Substitutions in a nanobody against a putative DsbA family isomerase

The target is a putative DsbA family dithiol-disulfide isomerase from Rhodobacterales.

Target sequence: MKSPVLTIDFFHDAVCGWCFVMSPKLRKLAAEFPIRVRHRTFVLQDSPAKLAATFGSAEKAKSVILGHWERCAEHDEGGRINVEGMRRQRFPYPTGLLNAKACKAAELQAGDARHWDYFDAVQVAHLTENRNIADETALLDAALSCGLDAGRLRKDMHSAEVAQLVSRDRQLAASWRISAVPTLAVSGGKWQLRHGSLSQMRAELALFVSYEQA

Starting nanobody, numbered sequentially along the chain: QVQLVESGGGPVEAGGSLRLSCAASGRTFSIYSMAWFRQAPGKEREFLSVLDLGFGDKSIADSVKGRFTMSRDPAKITVYLQMNGLKPEDTAVYYCAAAPSHNWYFPKYGKGYADWGQGTQVTVSS

Here is the predicted structure of the unmutated complex.
Amino acid sequence: MKSPVLTIDFFHDAVCGWCFVMSPKLRKLAAEFPIRVRHRTFVLQDSPAKLAATFGSAEKAKSVILGHWERCAEHDEGGRINVEGMRRQRFPYPTGLLNAKACKAAELQAGDARHWDYFDAVQVAHLTENRNIADETALLDAALSCGLDAGRLRKDMHSAEVAQLVSRDRQLAASWRISAVPTLAVSGGKWQLRHGSLSQMRAELALFVSYEQA
Amino acid sequence: QVQLVESGGGPVEAGGSLRLSCAASGRTFSIYSMAWFRQAPGKEREFLSVLDLGFGDKSIADSVKGRFTMSRDPAKITVYLQMNGLKPEDTAVYYCAAAPSHNWYFPKYGKGYADWGQGTQVTVSS
């Protein structure tokens, strides 16, 4: 049993393919090093209208982002990312506000570890199964897959309490000048652990742990 | 927020070699990719090479493949461009650039690079 030496705040949005590539590597590192992982919801785009405005159209947004998925897939061990499956879907590329609230509802129900399990399940629904994670049904199915109480999650994800928790994470990101995901903020944002290969991340994390022990 | 400083340029004979360096400072944890470009007088800026700092994978332009090699210092945010077999047509200002993304789709055209160095002159004499 290891007492944590440092805390990593993992800022994520379930729509992000790089978060999907990174999450299993971070789990492996959390088993190897005395770290605590806290989960912070980050919302890349608040709404379909905002997404469309940012990219010029819903069609352009999906096309550009699936190009990013192709690069994610190059670094995704196990071949979990289904780019062509998502390209064939009729729904527009989803935005992250509702799934961020669902992640906080999972955290409220069962703590940080279950937030992480739930986030990963939502990402499987998104990147592997190509379901619409802007759809509440997909989010509730993810809760069931994690052994969470889906009825409670549905109620909590629409609550003022959860909205406030998401807002606090977004305020924290702004105060730490975090503008992208995934971001691994180390020791209250003093450093960031760069996403990359497992070996590169392990080497950098070992340095940060050594700094805190010194 | 990120500062990039190129060095290692200068005059060199045709057939010679140079090693350019680019050191990053400031908010360097926000850098995911670093690239080299060059611009000869009267020409458009040309992409040469990009390296992903997290994954280590690279891409290099066909025009310099086999002669130029990009690498990094494993201990710090510094990248290098080793240039061998230099020709008078390699004469240009060489620029280092940094991007906050693993996504390379647009780096070849300079889009997506948030930070640029001031450049270092390479002059290849015949």
């Amino acid at each position: 049993m290891k007492s944590p030496v440092l805390t990593i705040d993992f800022f994520h949005d379930a729509v992000c393919g790089w978060c999907f590539v990174m999450s299993p590597k971070l789990r492996k590192l959390a088993a190897e090093f005395p770290i605590r992982v806290r989960h912070r919801t980050f919302v890349l785009q608040d709404s379909p209208a905002k997404l469309a405005a940012t990219f010029g159209s819903a069609e352009k947004a999906k096309s550009v982002i699936l190009g990013h998925w192709e690069r994610c897939a190059e670094h995704d061990e196990g071949g979990r990312i289904n780019v062509e499956g998502m390209r064939r879907q009729r729904f527009p590329y989803p935005t992250g506000l509702l799934n961020a609230k669902a992640c906080k509802a999972a955290e409220l129900q069962a703590g940080d570890a279950r937030h992480w399990d739930y986030f990963d399940a939502v990402q499987v629904a998104h990147l592997t199964e190509n379901r619409n994670i802007a759809d509440e049904t997909a989010l509730l199915d993810a809760a069931l897959s994690c052994g969470l109480d889906a009825g409670r999650l549905r109620k909590d994800m629409h609550s003022a309490e959860v909205a406030q928790l998401v807002s606090r994470d977004r305020q924290l990101a702004a105060s730490w000048r975090i503008s992208a995901v995934p971001t691994l903020a180390v020791s209250g944002g003093k450093w960031q652990l760069r996403h990359g290969s497992l070996s590169q991340m392990r080497a950098e994390l070992a340095l940060f742990v050594s700094y805190e022990q010194a | 927020q990120v500062q990039l400083v190129e060095s290692g340029g200068g005059p060199v004979e045709a057939g010679g070699s140079l090693r350019l360096s680019c050191a990053a400072s400031g908010r360097t944890f926000s850098i995911y990719s670093m690239a080299w470009f060059r611009q000869a007088p009267g020409k458009e800026r040309e992409f040469l090479s990009v390296l992903d700092l997290g994954f280590g994978d690279k891409s290099i332009a066909d025009s310099v493949k086999g002669r130029f090699t990009m690498s990094r210092d494993p201990a710090k945010i510094t990248v290098y461009l080793q240039m061998n077999g230099l020709k008078p047509e390699d004469t240009a200002v060489y620029y280092c650039a940094a991007a906050p993304s693993h996504n390379w789709y647009f780096p070849k055209y300079g889009k997506g690079y948030a930070d640029w160095g001031q450049g270092t002159q390479v002059t290849v004499s015949s």

All structures and binding changes described here are computed predictions, not experimental observations.

1. The first design makes p.Leu53Arg in the nanobody's CDR2, where leucine grazes target Arg194 and Gln200. The substitution is predicted to be strongly harmful, so the starting sequence stays. No reliable pose emerges, but a positive charge beside target Arg194 is a plausible problem.

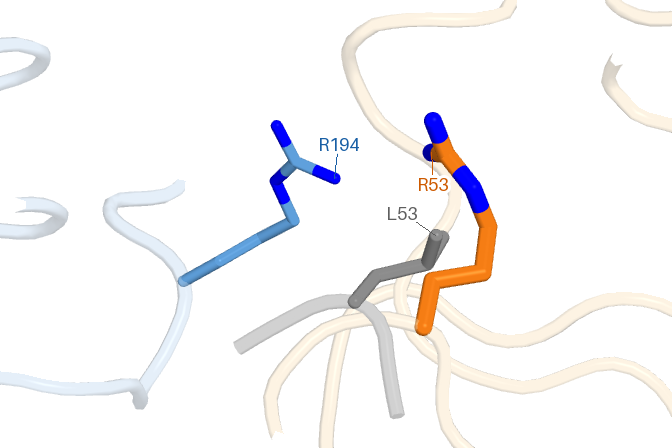
Position 53 in p.Leu53Arg beside target Arg194, with the old side chain gray, the new one orange and the target blue. These views use one predicted model apiece and draw its polar contacts as dashes; the text follows the consensus of the predictions, so the two can differ.

2. Next is p.Phe55Asn, at a CDR2 ring that rests against target Trp18, His75, His195, Gly196 and Ser197. It scores far below the starting sequence and is dropped. Its placement is uncertain; a small polar amide probably cannot cover the surface that the ring does.

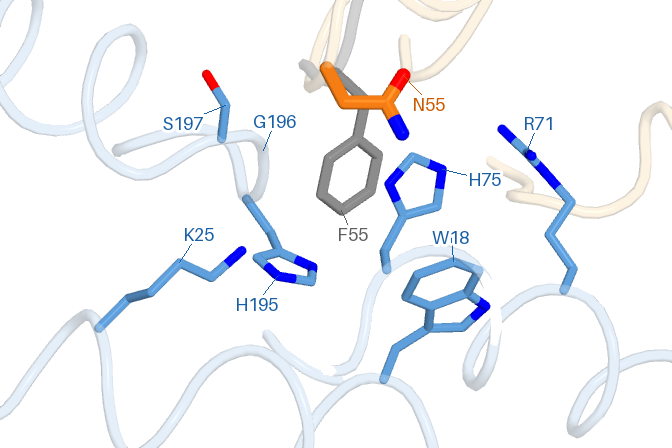
The p.Phe55Asn variant overlaid on the earlier pose, near target Trp18, His75 and His195.

3. In CDR3, p.Phe106Trp replaces a residue with no consistent target contact. This is predicted to be helpful and becomes the best design so far. Tryptophan just reaches target Val64. The larger ring may add nonpolar contact, although so light a touch explains little.

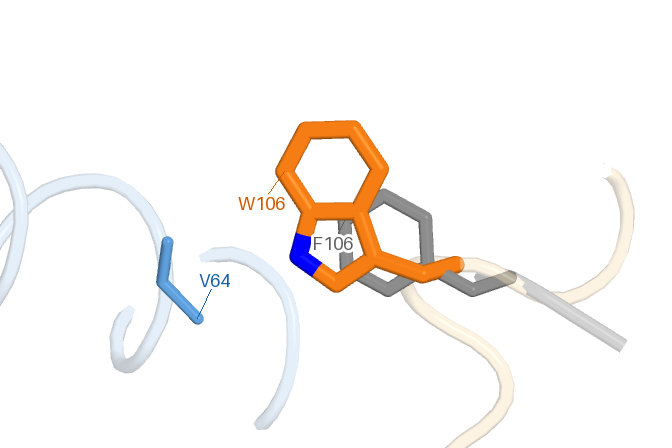
The p.Phe106Trp substitution with target Val64.

4. The combination p.Phe55Gln/p.His102Ile/p.Tyr105Val alters the CDR2 ring and two CDR3 residues. His102 lies against target Trp18 and hydrogen-bonds to target His195 and Arg71, while Tyr105 rests on target Val64. The design scores far below the best design so far and is discarded. The model cannot place it reliably. Removing three rings probably costs packing, but their individual effects cannot be separated.

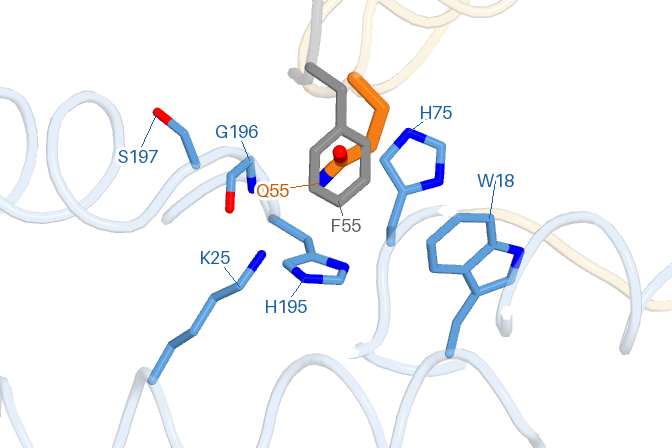
The p.Phe55Gln substitution near target Trp18, His75 and His195.

5. On its own, p.His102Leu changes the residue that meets target Trp18, His195 and, through its backbone, Arg71. It is predicted to be strongly harmful and is not kept. There is no dependable pose to inspect. Leucine cannot form side-chain hydrogen bonds, which may matter with the surrounding loops as they stand.

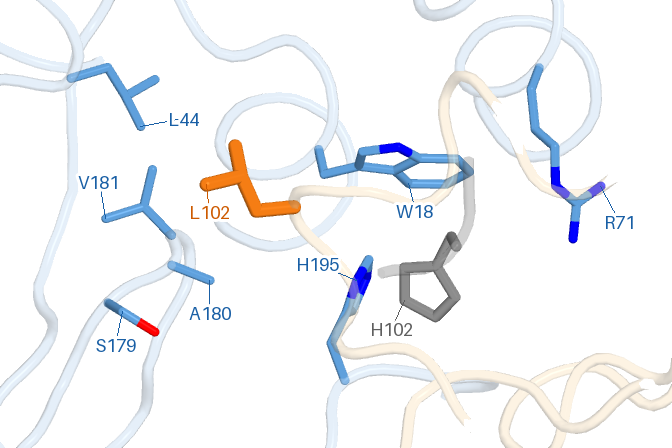
The p.His102Leu variant overlaid on the earlier pose, near target Trp18, Arg71 and His195.

6. In p.Asp52Gln/p.Asp57Glu/p.Tyr105Arg, both CDR2 aspartates start with salt bridges to target Arg71. Asp57 also hydrogen-bonds to target His75, near the like charge of target Glu74, and Tyr105 touches target Val64. The trio scores far below the best design so far, which stays. No trustworthy complex results. Removing an acid and adding a base could disfavor binding near target Arg71, though no single substitution can be blamed.

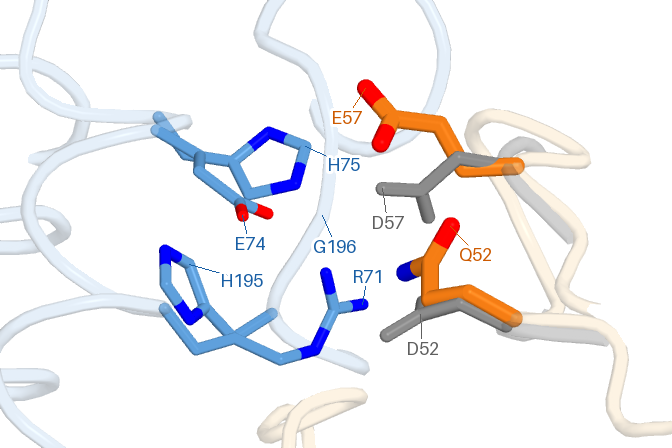
The p.Asp52Gln/p.Asp57Glu substitutions overlaid on the earlier pose, near target Arg71, Glu74 and His75.

7. With p.Asp57Phe, a ring replaces the acid that bonds to target Arg71 and His75. The change is predicted to be harmful and is left behind. Phenylalanine packs against target Trp18, Arg71 and His75, and nanobody Tyr32 gains a hydrogen bond to the backbone of target Pro182. However, nanobody Asp52 and His102 lose their bonds to target Arg71. The added packing apparently does not repay the lost polar contacts.

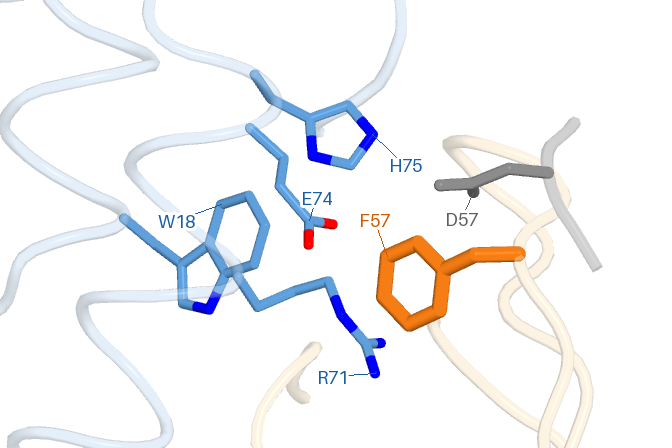
The p.Asp57Phe substitution among target Trp18, Arg71, Glu74 and His75.

8. Next comes p.Gly54Asp/p.Phe55Ser/p.Tyr105Phe. Gly54 in CDR2 shares a backbone-to-backbone hydrogen bond with target Ser197, Phe55 covers the patch around target Trp18 and His195, and Tyr105 meets target Val64. The set is predicted to be strongly harmful and is rejected. Its pose is unresolved. Losing the ring at 55 echoes design 2, and a side chain at 54 may add to the cost.

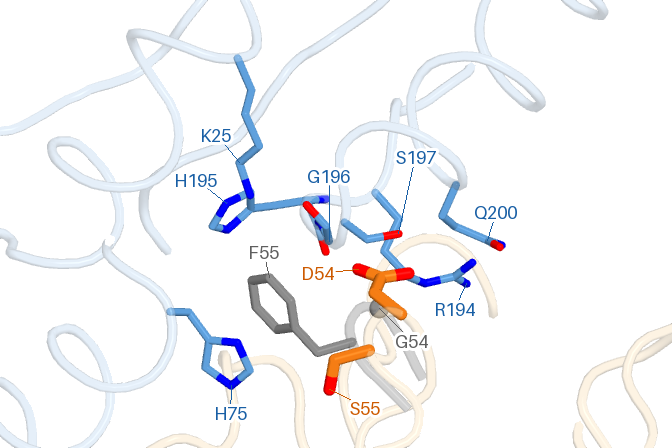
The p.Gly54Asp/p.Phe55Ser substitutions overlaid on the earlier pose, near target His75, Arg194, His195 and Ser197.

9. Position 54 changes alone in p.Gly54Lys, at the backbone link to target Ser197. This scores far below the best design so far, and glycine stays. Again the placement is unreliable. Glycine may allow a close approach or a backbone shape that larger residues cannot adopt.

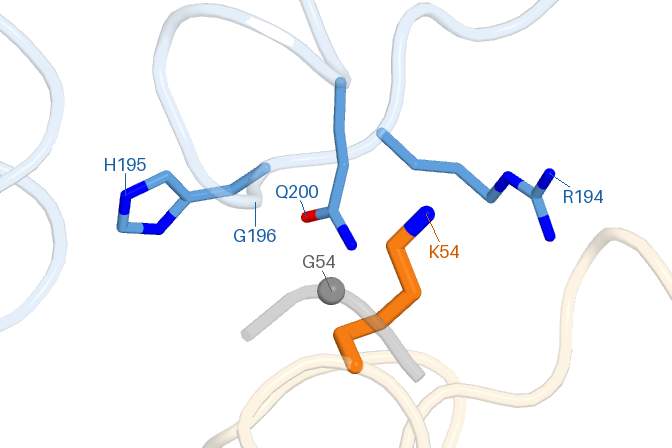
The p.Gly54Lys substitution near target Arg194, His195, Gly196 and Gln200.

10. In CDR1, p.Tyr32Gln replaces a ring that lies on target Arg194 and His195 and hydrogen-bonds to the latter's backbone. It is predicted to be strongly helpful and becomes the best design so far. Glutamine keeps the hydrogen bond without the packing. Nanobody Phe29, Leu53 and Pro100 gain packing on target Trp191, Arg194 and Ala180, respectively, while Asp52 and His102 lose their bonds to target Arg71. The slimmer side chain may let the neighboring loops settle closer.

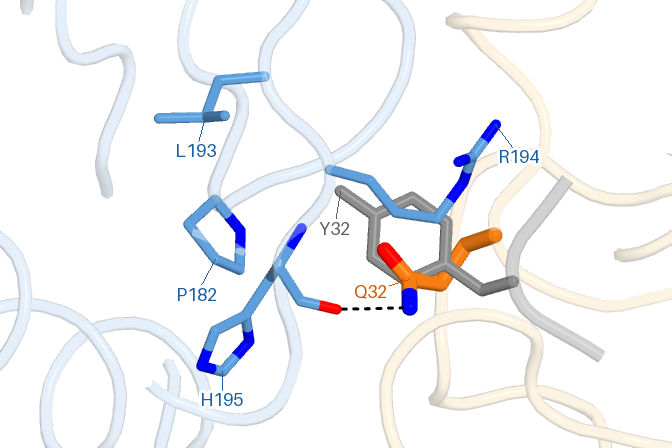
The p.Tyr32Gln substitution with target Pro182, Leu193, Arg194 and His195.

11. The substitution p.Lys111Gly removes a CDR3 side chain with no lasting target contact. It is predicted to be harmless, but brings no gain and is not adopted. Glycine makes no steady contact either, consistent with a position outside the interface.

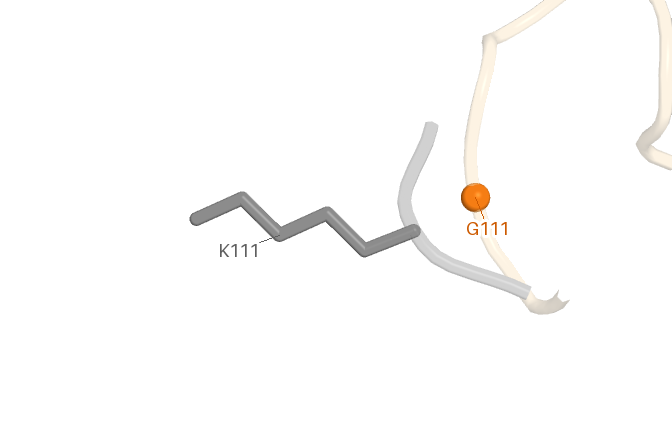
The p.Lys111Gly substitution, with no target residue close enough to draw.

12. Three large aromatics enter with p.Phe29Trp/p.Leu53Tyr/p.Gly54Tyr. Phe29 in CDR1 rests on target Trp191 and Gln192, Leu53 on target Arg194, and Gly54 bonds to target Ser197. The design scores far below the best design so far and is set aside. Trp29 keeps its packing and adds a backbone hydrogen bond to target Arg194, Tyr53 loses contact, and Tyr54 meets target Arg194, Gly196 and Gln200. The pose shifts, breaking links from nanobody Arg27, Ile31 and Phe55 to target Trp176, Arg194 and Ser197, respectively. Extra bulk in CDR2 may displace the nanobody.

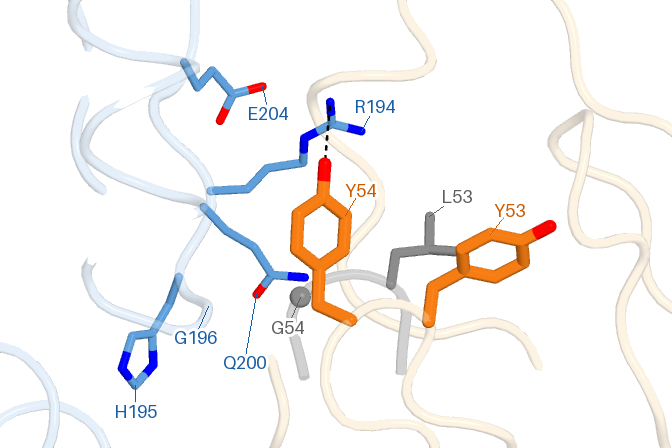
The p.Leu53Tyr/p.Gly54Tyr substitutions near target Arg194, Gly196 and Gln200.

13. In p.Phe55Tyr/p.Tyr105Met/p.Tyr109Phe, Phe55 starts on its usual patch around target Trp18 and His195, Tyr105 now packs against and hydrogen-bonds to target Arg71, and Tyr109 in CDR3 has no steady partner. Together they are predicted to be harmless, without displacing the best design so far. Tyr55 preserves the packing and adds hydrogen bonds to target Lys25, His195 and the Gly196 backbone. Met105 touches target His68, Phe109 stays free, and nanobody Arg27 loses its bond to target Trp176. Keeping a ring at 55 seems sufficient there, though gains and losses could be cancelling.

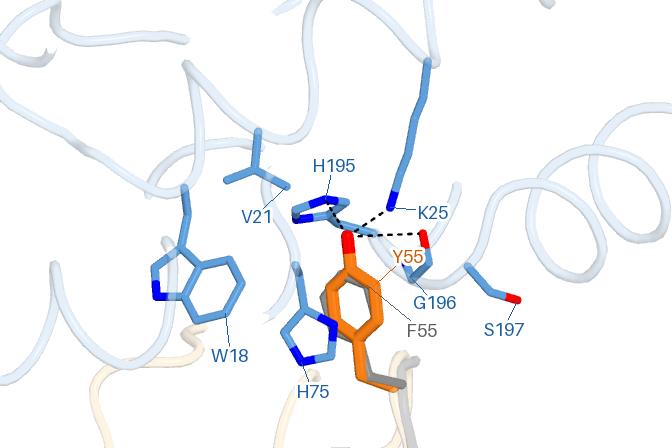
The p.Phe55Tyr substitution near target Trp18, Lys25, His75, His195 and Gly196.

14. With p.Tyr109Trp, a CDR3 ring that does not engage the target grows larger. It scores level with the best design so far and is not retained. Tryptophan also finds no partner, so size probably matters little here.

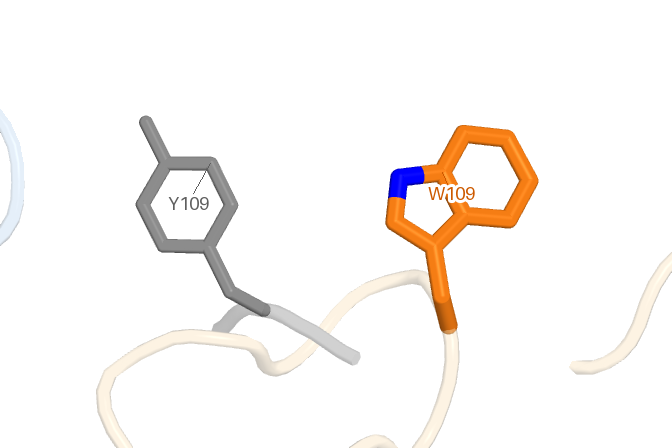
The p.Tyr109Trp substitution, with the earlier nanobody overlaid on the new pose and no target residue close enough to draw.

15. The substitution p.Asp57Gly removes an acid that currently hydrogen-bonds to target His75 and sits near target Glu74. It scores below the best design so far, so aspartate remains. Glycine makes no stable contact, although nanobody Phe29 gains one with target Lys190. The hydrogen bond appears to be worth more than relief from the neighboring negative charge.

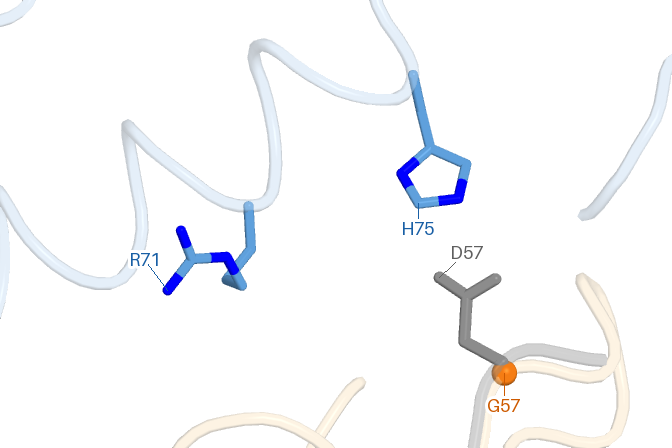
The p.Asp57Gly substitution beside target Arg71 and His75.

16. CDR3 changes through p.His102Leu/p.Asn103Asp/p.Pro107Leu. His102 touches target Trp18 and hydrogen-bonds to target His195, Asn103 lies on target His68, and Pro107 has no regular contact. The combination is predicted to be helpful and becomes the best design so far. Leu102 still meets target Trp18 and bonds through its backbone to target Arg71, Asp103 stays on target His68, and Leu107 remains free. Nanobody Arg27 switches its hydrogen bond from target Trp176 to Gly189, Phe29 reaches target Lys190, and Tyr105 reaches target Phe55, while the nanobody's own Phe55 leaves target Ser197. Since p.His102Leu scored far below the best design so far in design 5, its effect probably depends on Gln32 or the accompanying substitutions. None of the three can be credited alone.

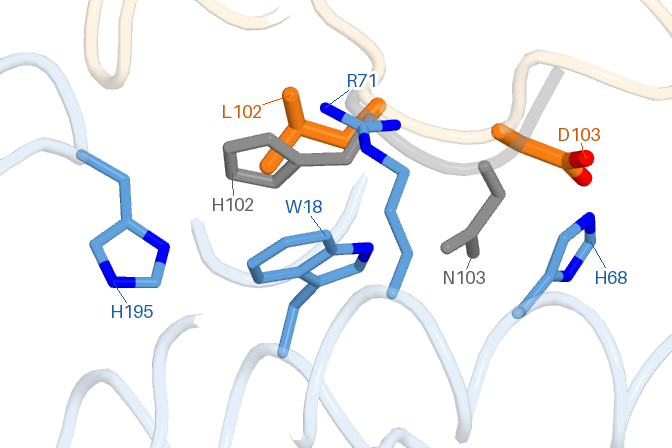
The p.His102Leu/p.Asn103Asp substitutions with target Trp18, His68, Arg71 and His195.

17. With p.Asp57Glu, the acid that again pairs with target Arg71 and hydrogen-bonds to target His75 lengthens by one carbon. This is predicted to be harmless, and the best design so far stands. Glutamate keeps both interactions and remains near target Glu74, suggesting that the carboxylate matters more than its exact reach.

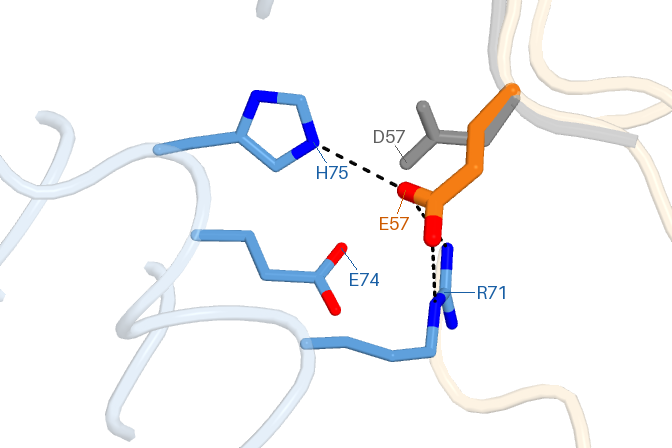
The p.Asp57Glu substitution with target Arg71, Glu74 and His75.

The overall best is design 16, carrying p.Tyr32Gln/p.His102Leu/p.Asn103Asp/p.Phe106Trp/p.Pro107Leu. It scores far above the starting nanobody, and its interface is modelled with confidence.

Final sequence: QVQLVESGGGPVEAGGSLRLSCAASGRTFSIQSMAWFRQAPGKEREFLSVLDLGFGDKSIADSVKGRFTMSRDPAKITVYLQMNGLKPEDTAVYYCAAAPSLDWYWLKYGKGYADWGQGTQVTVSS

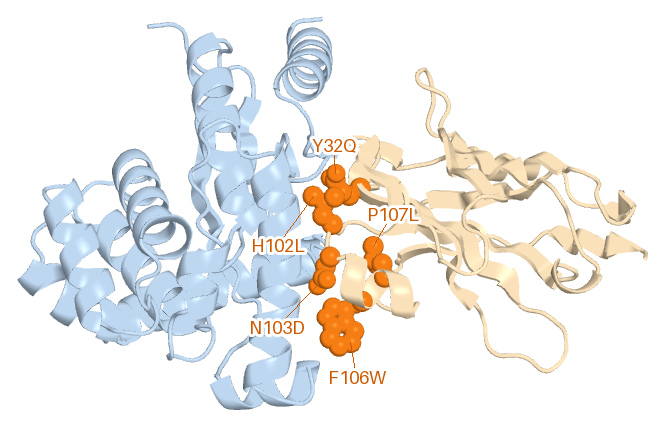
The final complex, with the target pale blue, the nanobody pale orange and the side chains that differ from the start as orange spheres.

For this target, the predictions favor an aromatic ring at nanobody position 55, against target Trp18, His75 and His195, with leucine at 53 and glycine at 54 beside it. They favor an acid at 57, facing target Arg71 and His75; nanobody Asp52 also pairs with that arginine but was never changed alone. In CDR1, they prefer glutamine to tyrosine at 32, while Phe29 packs on target residues 190 to 192 and the backbones of Thr28 and Ile31 bond to target Arg194. In CDR3, they favor tryptophan at 106, which ends up against target Thr54 and Phe55, and support Leu102 only in the company of the other retained substitutions. Nanobody Asp103, Trp104 and Tyr105 extend the packing over target His68, Arg71 and Val64. The predictions argue against arginine at 53, bulky or charged residues at 54, small polar residues at 55 and loss of the acid at 57, and show little to gain at 109 or 111.